# Antibody Fv designs against a Halorubrum helix-turn-helix protein

The target, helix-turn-helix type 11 domain-containing protein from Halorubrum: MTDDNRERSDDGTYSETVTPEDVLALFTDAEPRTATEVADELGIVRRTALSKLNELADEDRIHKKKVGGRAVVWWVSGNDE

The starting Fv, with heavy and light chains each numbered sequentially: VH: EVQLVESGGGLVQPGGSLRLSCAASGFTGVRSFTHWVRQAPGKGLEWVASISDSSGITSYADSVKGRFTISADTSKNTAYLQMNSLRAEDTAVYYCARETISPVSDDTFKIREYWGQGTLVTVSS VL: DIQMTQSPSSLSASVGDRVTITCRASQSLSSNRLAWYQQKPGKAPKLLIYSVSNLQSGVPSRFSGSRSGTDFTLTISSLQPEDFATYYCQQSYNLLLWTFGQGTKVELK

A model of the two together, with the target as the first chain:
């Protein structure tokens, strides 16, 4: 069911679409993160976090690894932290 | 009514330290990001640092990296800026700004932005 | 890092004038997270426009914003006495990284 996504302004508020850059900003170290952790941090649904994480990985901006049955983690390259 | 109040400014000698506080009142416990923005006398606005208040993920301007530390205590609705190794060029009014985010749709969130009134930091011998 | 260069650094204008302020990004932005702030002496900045062209609630319709490539423009169609202030563009690369332009002071001629 699609949402009619109308922006409604009131004092001091505005709407934004989450970006891959918002997601990438969470990777300030080499710590691996799950889609659930990213979603919780940004206040978005897991499906959207997963979509942005996969976009970043497909563009080679972050790494992705399956680490057991259904668990997937993402991280930035450990260069010379 | 949501209010942000900065405190902790004052006069300090070069090389000294200060801790600024940004206390929030009237907030409901939602996801938020706190930003410090400074303004030297007669100069423009300069972003200094940001933190995700709940997770503690931080970002710093190059001019303050290694000297300033932003932190947050969600139990007190307060963010802090620990400023070490202060220099004359750190003299400024320091504002805190806070953005609360809440979901609107799958990939869209609503942001509310609040600003404090500023606290003056003077670094002088 | 993205840098935002504002021009002019100051201008003199009369009540009723059309005022245009430009902010240029140092590289192409993939998003529209460009805001305009108004600041009066001794006060915190006040958000006027978010996401390039959206007026914040309570901001008069004489303010407008637009984009052409890496150039962003704030326009005041008919300057009013309360509009004499300093204006800043601000870019949010992400939720944790902001960049301000250096500001434009609008003075009474």
């Amino acid at each position: 069911m699609t949402d009619d996504n109308r922006e409604r302004s009131d004092d001091g508020t505005y709407s934004e679409t989450v970006t891959p850059e918002d997601v990438l900003a969470l990777f300030t170290d080499a710590e691996p993160r799950t889609a659930t952790e990213v979603a919780d941090e940004l206040g978005i649904v897991r499906r959207t976090a997963l979509s942005k994480l996969n976009e970043l990985a497909d563009e080679d901006r972050i790494h992705k690894k399956k680490v057991g049955g259904r668990a997937v983690v993402w991280w930035v390259s450990g260069n010379d932290e | 009514e949501v209010q942000l109040v900065e405190s902790g400014g004052g006069l300090v000698q070069p090389g000294g330290s200060l801790r600024l506080s940004c206390a929030a009142s009237g907030f409901t416990g939602v996801r938020s990001f706190t930003h410090w923005v400074r303004q030297a006398p007669g100069k423009g606005l300069e972003w200094v640092a940001s933190i995700s208040d709940s997770s503690g993920i931080t970002s710093y301007a190059d001019s303050v990296k290694g000297r300033f530390t932003i932190s947050a205590d969600t139990s007190k609705n307060t963010a802090y800026l620990q400023m070490n190794s202060l220099r004359a060029e750190d003299t400024a009014v320091y504002y805190c700004a806070r953005e609360t985010i809440s979901p609107v749709s799958d990939d869209t969130f609503k942001i509310r932005e609040y600003w404090g009134q500023g606290t003056l930091v003077t670094v002088s011998s | 890092d993205i840098q935002m260069t504002q021009s002019p650094s100051s201008l003199s204008a009369s009540v009723g004038d059309r005022v245009t302020i430009t902010c240029r990004a140092s590289q192409s932005l993939s998003s529209n997270r460009l805001a305009w702030y108004q600041q009066k002496p001794g006060k915190a900045p006040k958000l006027l426009i978010y996401s390039v062209s959206n007026l914040q609630s309570g901001v008069p319709s004489r303010f407008s914003g637009s984009r052409s490539g890496t150039d962003f423009t704030l326009t005041i169609s008919s300057l009013q006495p309360e509009d004499f202030a300093t204006y800043y563009c601000q870019q949010s690369y992400n939720l944790l990284l902001w960049t301000f332009g250096q500001g434009t002071k609008v003075e009474l001629k």

All structures and outcomes below are predictions of a structural model, unverified by measurement.

## 1. Heavy 52

The first design puts threonine in place of heavy Ser52, which grazes target Glu41. Computed binding goes up, and this design becomes the template, the base for further edits. The threonine also only grazes Glu41, so the contacts do not explain the gain.

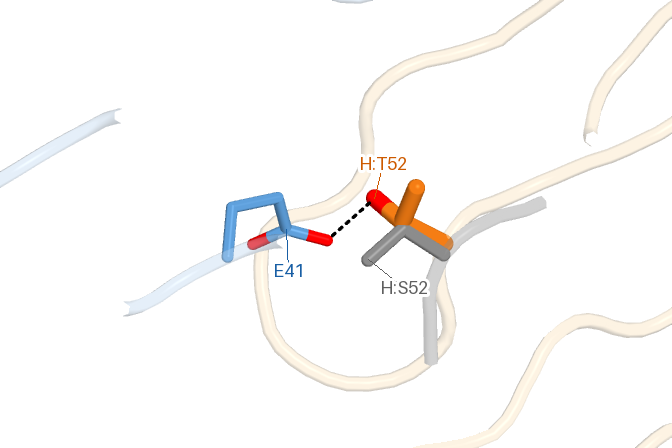
Threonine (orange) in place of heavy Ser52 (gray), with target Glu41 (blue). The close-ups each come from a single predicted structure, whose polar contacts are dashed; the text follows the consensus of the predictions, so the two can differ.

## 2. Heavy 55, light 96

Alanine goes in place of heavy Ser55, which hydrogen-bonds to target Glu41, and phenylalanine in place of light Leu96, which brushes target Ala25. Computed binding goes down, and the template stays. The ring rests against target Ala25, Leu26 and Leu42, but alanine loses the hydrogen bond, which may outweigh that packing.

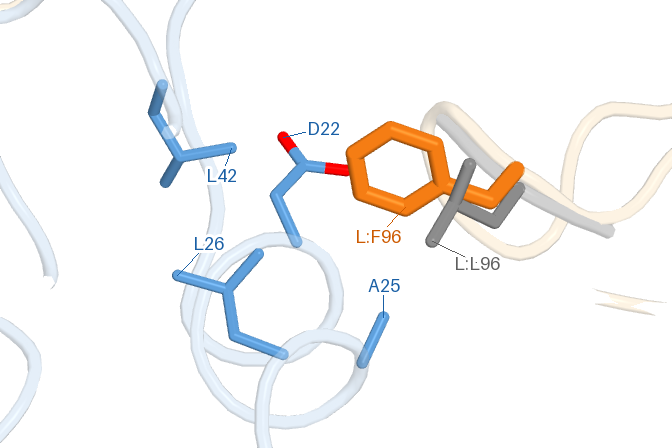
Phenylalanine in place of light Leu96, with target Ala25, Leu26 and Leu42.

## 3. Heavy 33, light 96

This design has tyrosine in place of heavy Phe33 and tryptophan in place of light Leu96, residues that skim target Leu42 and Ala25, respectively. Computed binding falls, so neither edit is kept. Tryptophan meets target Asp22 and Ala25, while tyrosine finds no stable partner. A large ring may suit light 96 poorly, though neither design isolates it.

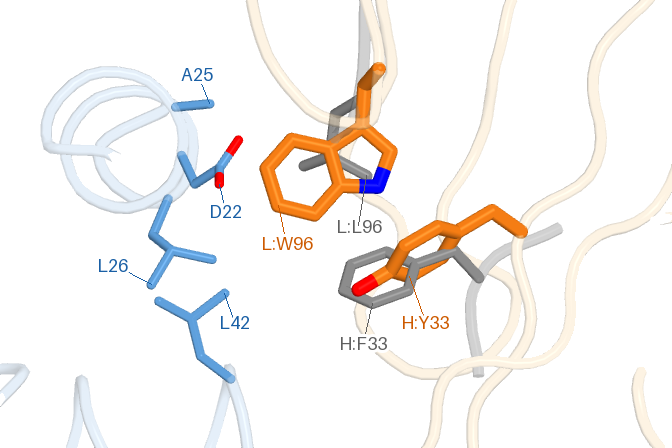
Tryptophan at light 96 and tyrosine at heavy 33, with target Asp22, Ala25 and Leu42.

## 4. Heavy 31 and 57, light 93

Histidine stands in place of heavy Arg31, which bonds to the backbone of target Asp40 and Glu41. Serine goes in place of heavy Ile57, against target Leu26 and Thr28, and threonine in place of light Tyr93, against target Glu21. The template is retained, as computed binding goes down. Serine adds hydrogen bonds to Leu26 and Glu41 but loses Thr28, histidine keeps only the Asp40 bond, and threonine hardly reaches Glu21. The shorter side chains may cover the surface less well.

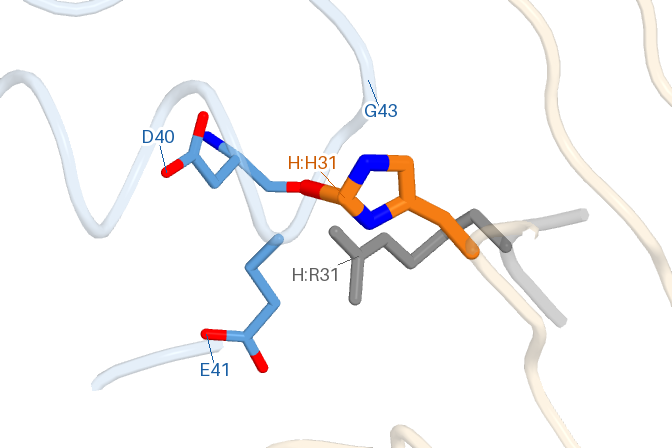
Histidine in place of heavy Arg31, with target Asp40, Glu41 and Gly43.

## 5. Heavy 52, 99 and 103

Serine returns in place of heavy Thr52, beside target Glu41. Valine goes in place of heavy Glu99, hydrogen-bonded to target Tyr14, and arginine in place of heavy Pro103, which grazes target Gly43. Computed binding is about level, and the template stands. Arginine lies against target Ile44 and Val45 while serine and valine make no lasting contact, so gains and losses may cancel.

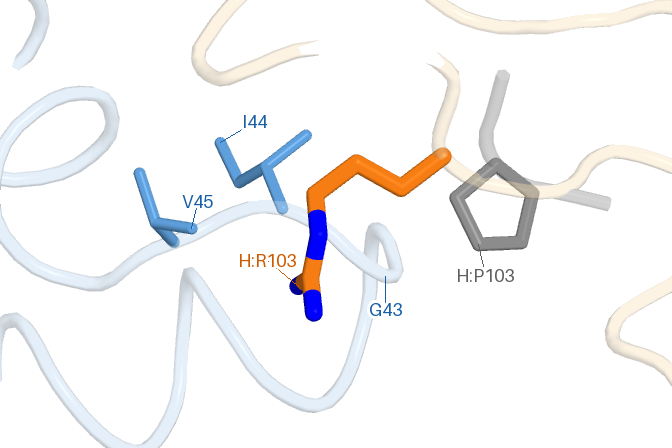
Arginine in place of heavy Pro103, with target Gly43, Ile44 and Val45.

## 6. Heavy 107, light 57 and 94

Tyrosine goes in place of heavy Asp107, which touches target Thr17 and pairs with the Val18 backbone. Histidine goes in place of light Ser57, which lacks a steady partner, and threonine in place of light Asn94, against target Glu21 and Ala25. Computed binding goes down, and the edits are dropped. Tyrosine trades Thr17 for target Thr48, histidine reaches target Asp10, and threonine keeps both contacts, leaving no evident cause.

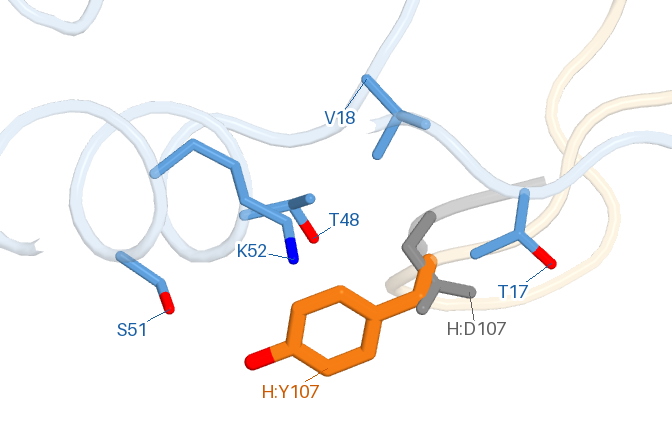
Tyrosine in place of heavy Asp107, with target Thr17, Val18 and Thr48.

## 7. Heavy 101 and 109

Leucine sits in place of heavy Ile101, which brushes target Leu42, and isoleucine in place of heavy Phe109, which contacts target Glu16, Val18 and Ile44. With computed binding up, both edits enter the template. Leucine still only brushes Leu42. Isoleucine preserves the backbone bond to Glu16 and exchanges Ile44 for target Gly43. A smaller, branched side chain may fit better here, though either edit could be responsible.

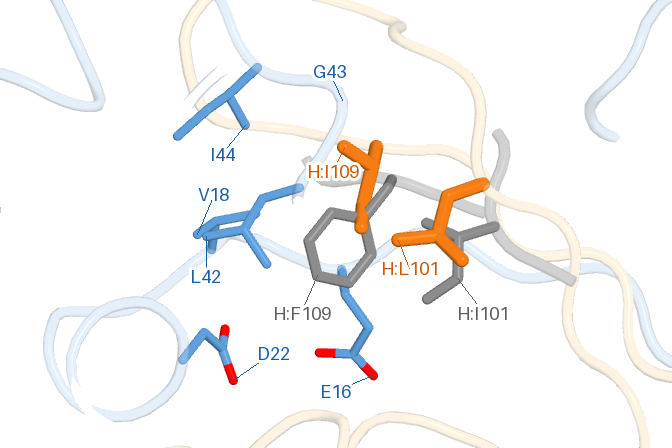
Isoleucine at heavy 109 and leucine at heavy 101, with target Glu16, Val18, Leu42 and Gly43.

## 8. Heavy 54, 109 and 111

Histidine goes in place of heavy Ser54, which skims target Glu41. Phenylalanine returns in place of heavy Ile109, against target Glu16, Val18 and Gly43, and tyrosine goes in place of heavy Ile111, against target Tyr14 and Glu16. Computed binding goes down sharply, and the template stays. Histidine makes no stable contact, both rings keep their backbone bonds, and phenylalanine meets target Val18, Asp22, Leu42 and Ile44. Two added rings may crowd the loop.

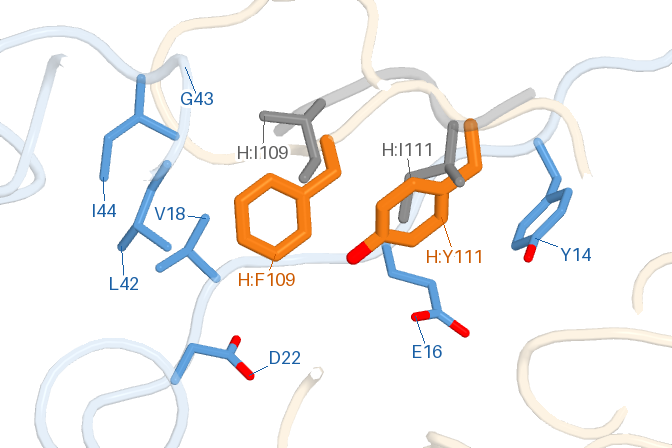
Phenylalanine at heavy 109 and tyrosine at heavy 111, with target Tyr14, Glu16, Val18 and Ile44.

## 9. Heavy 29, 54 and 113

The edits are phenylalanine in place of heavy Gly29, which has no steady contact, arginine in place of heavy Ser54, near target Glu41, and phenylalanine in place of heavy Glu113, backbone-paired with target Gly12. Computed binding goes up, making this the template. Heavy Phe29 remains unengaged, while heavy Arg54 and Arg31 form salt bridges with target Asp40. Heavy Phe113 covers target Asp11, Gly12 and Tyr14 and adds a backbone bond to Asp11. Charge pairing and ring packing are both plausible contributors.

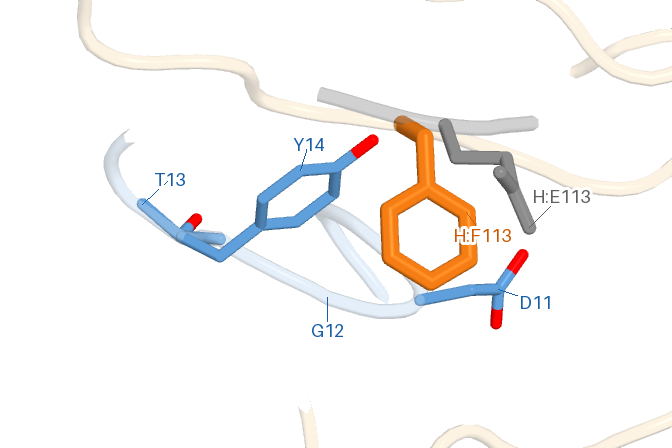
Phenylalanine in place of heavy Glu113, with target Asp11, Gly12 and Tyr14.

## 10. Heavy 30 and 33

Serine goes in place of heavy Val30, which has no stable target partner, and tyrosine in place of heavy Phe33, which grazes target Glu41 and Leu42. Computed binding hardly moves, and neither is adopted. Serine stays unengaged, and tyrosine bonds to the Glu41 backbone, perhaps only repaying the cost of shedding water.

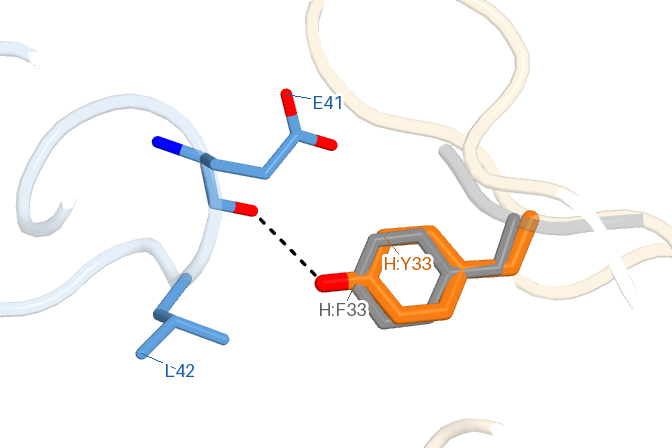
Tyrosine in place of heavy Phe33, with target Glu41 and Leu42.

## 11. Heavy 101, light 94

This design has aspartate in place of heavy Leu101, now packed against target Leu42, and glycine in place of light Asn94, against target Glu21 and Ala25. A steep fall in computed binding leaves the template as it is. Aspartate loses Leu42, glycine scarcely touches the target, and the salt bridges to target Asp40 disappear. Negative charge probably suits this nonpolar spot on an acidic target poorly, and glycine may also loosen its loop.

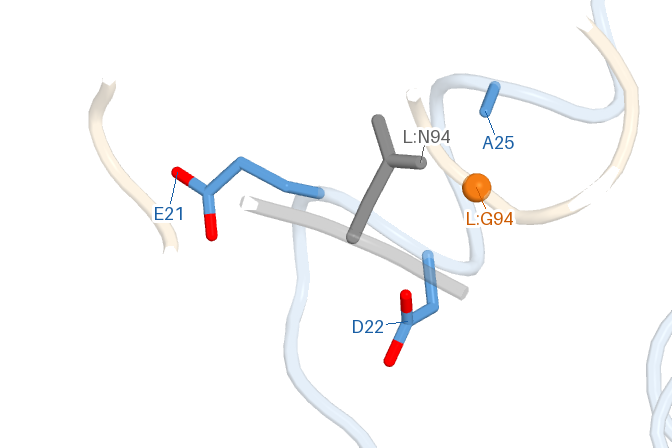
Glycine in place of light Asn94, with target Glu21, Asp22 and Ala25.

## 12. Heavy 99

The single edit is asparagine in place of heavy Glu99, which hydrogen-bonds to target Tyr14. Computed binding is essentially unchanged, and the template stays. Asparagine makes no lasting contact, suggesting that the bond is dispensable.

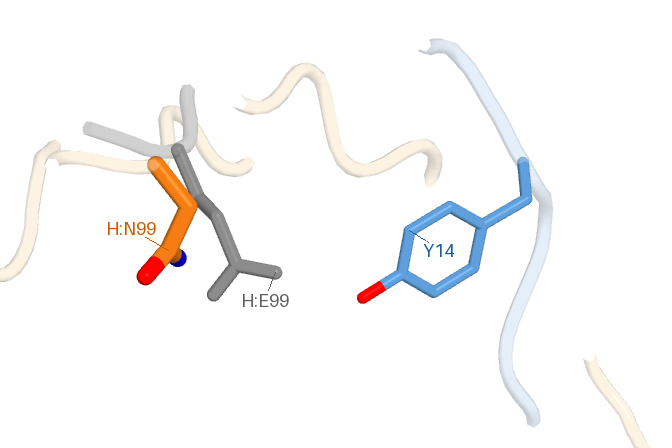
Asparagine in place of heavy Glu99, with target Tyr14.

## 13. Heavy 99, light 93

Asparagine again stands in place of heavy Glu99, the partner of target Tyr14, with glutamate in place of light Tyr93, which touches and hydrogen-bonds to target Glu21. Computed binding holds roughly steady, and the template is kept. Both hydrogen bonds vanish and glutamate only skims Glu21, so neither bond appears essential.

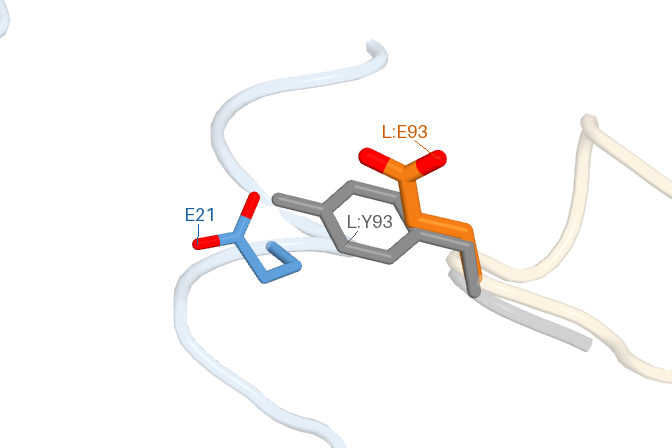
Glutamate in place of light Tyr93, with target Glu21.

## 14. Light 33

Glutamine goes in place of light Arg33, which forms salt bridges with target Glu16 and Asp22 and bonds to the Thr17 backbone. Computed binding goes far down, so arginine stays. Glutamine offers only a hydrogen bond to Asp22. Losing the positive charge between two carboxylates is the likely cause.

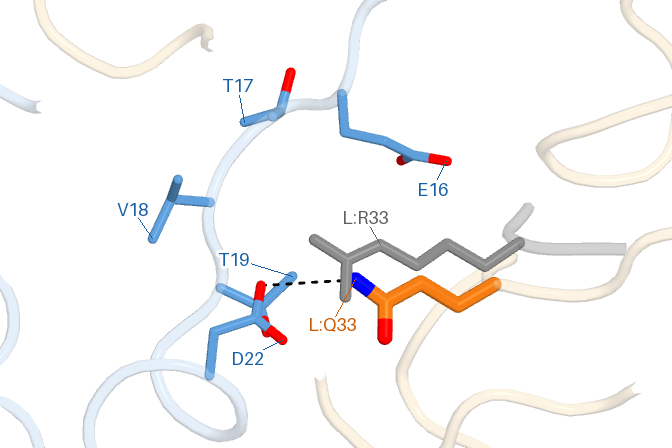
Glutamine in place of light Arg33, with target Glu16, Thr17 and Asp22.

## 15. Heavy 109 and 112

Phenylalanine goes in place of heavy Ile109, against target Glu16, Val18 and Gly43, and serine in place of heavy Arg112, salt-bridged to target Asp10. Computed binding goes down, and both are set aside. The ring meets target Ile44 instead of Gly43, and serine loses the salt bridge. Either the bulk or the missing charge could account for the drop.

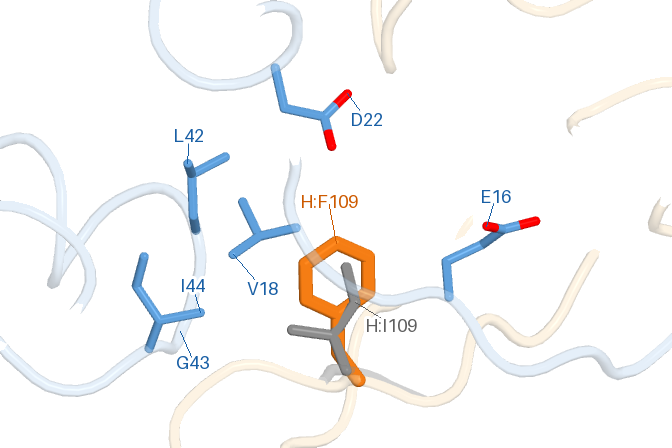
Phenylalanine in place of heavy Ile109, with target Glu16, Val18, Gly43 and Ile44.

## 16. Light 33

Here tyrosine is in place of light Arg33, the partner of target Glu16, Thr17 and Asp22. Computed binding drops steeply, and the template stands. Tyrosine reaches all three residues but cannot form salt bridges, and the heavy-chain bridges to target Asp40 also lapse. As with glutamine, neutral contacts seem unable to replace the charge.

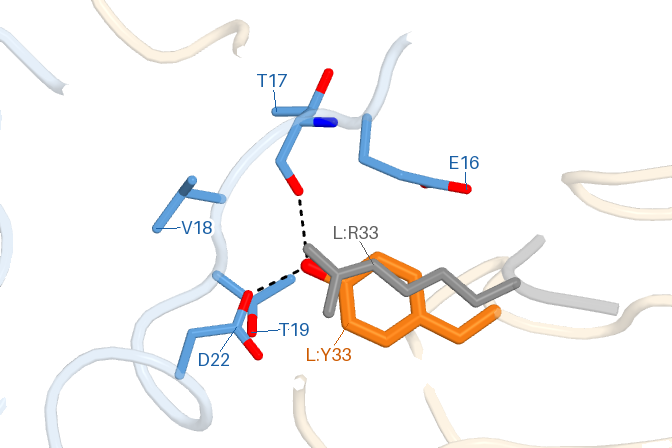
Tyrosine in place of light Arg33, with target Glu16, Thr17 and Asp22.

## 17. Heavy 30 and 33, light 93

This design combines serine in place of the unengaged heavy Val30, tyrosine in place of heavy Phe33, near target Glu41 and Leu42, and glutamate in place of light Tyr93, bonded to target Glu21. Computed binding is about the same, and the template remains. Serine has no steady partner, tyrosine bonds to the Glu41 backbone, and glutamate only brushes Glu21. These positions again appear tolerant.

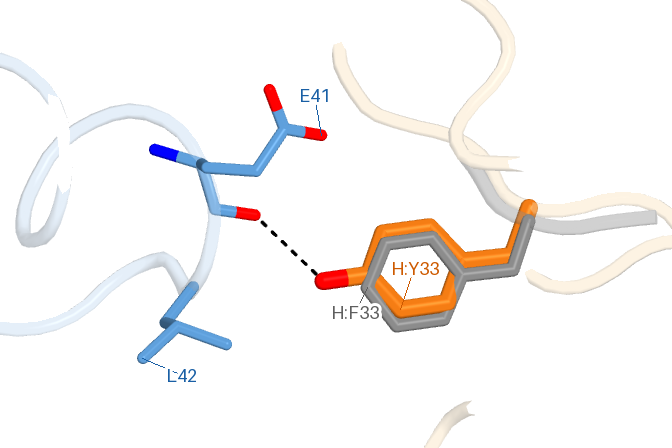
Tyrosine in place of heavy Phe33, with target Glu41 and Leu42.

## The best design and what the predictions favor

Design 9 is the best overall, with computed binding far above the start. It carries heavy Phe29, Thr52, Arg54, Leu101, Ile109 and Phe113, with the light chain unchanged.

Its sequence: VH: EVQLVESGGGLVQPGGSLRLSCAASGFTFVRSFTHWVRQAPGKGLEWVASITDRSGITSYADSVKGRFTISADTSKNTAYLQMNSLRAEDTAVYYCARETLSPVSDDTIKIRFYWGQGTLVTVSS VL: DIQMTQSPSSLSASVGDRVTITCRASQSLSSNRLAWYQQKPGKAPKLLIYSVSNLQSGVPSRFSGSRSGTDFTLTISSLQPEDFATYYCQQSYNLLLWTFGQGTKVELK

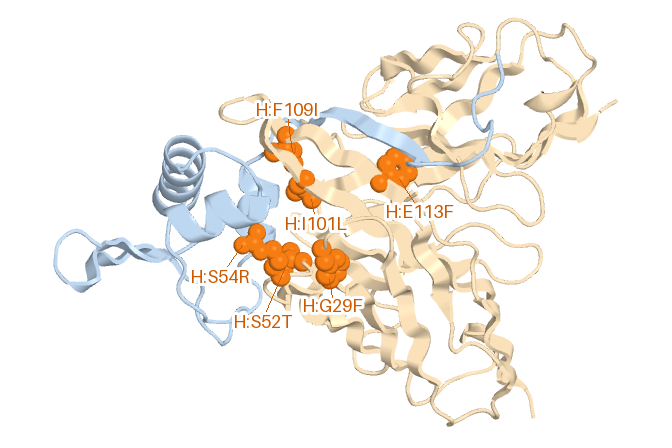
The whole final complex, with the target pale blue, the binder pale orange and side chains that differ from the start as orange spheres.

The predictions favor a heavy-chain CDR3 that pairs backbone to backbone with the target from Asp11 to Val18, through heavy 107, 109, 111 and 113, with positive charges facing nearby acidic residues. The clearest requirement is light Arg33, between target Glu16 and Asp22. Heavy Arg31 and Arg54 at target Asp40, and heavy Arg112 at target Asp10, fit the same pattern, though they are tested only alongside other edits.

The model also prefers threonine at heavy 52. Combined edits point to leucine at heavy 101 against target Leu42, isoleucines at heavy 109 and 111 along the target strand, and phenylalanine at heavy 113 by target Tyr14. Heavy 30, 33 and 99 and light 93 appear more permissive.

Above all, the predictions argue against neutralizing light 33. Less certainly, they disfavor aromatic rings at heavy 109, heavy 111 and light 96, and aspartate at heavy 101 together with glycine at light 94. An added contact or hydrogen bond does not by itself ensure that computed binding goes up.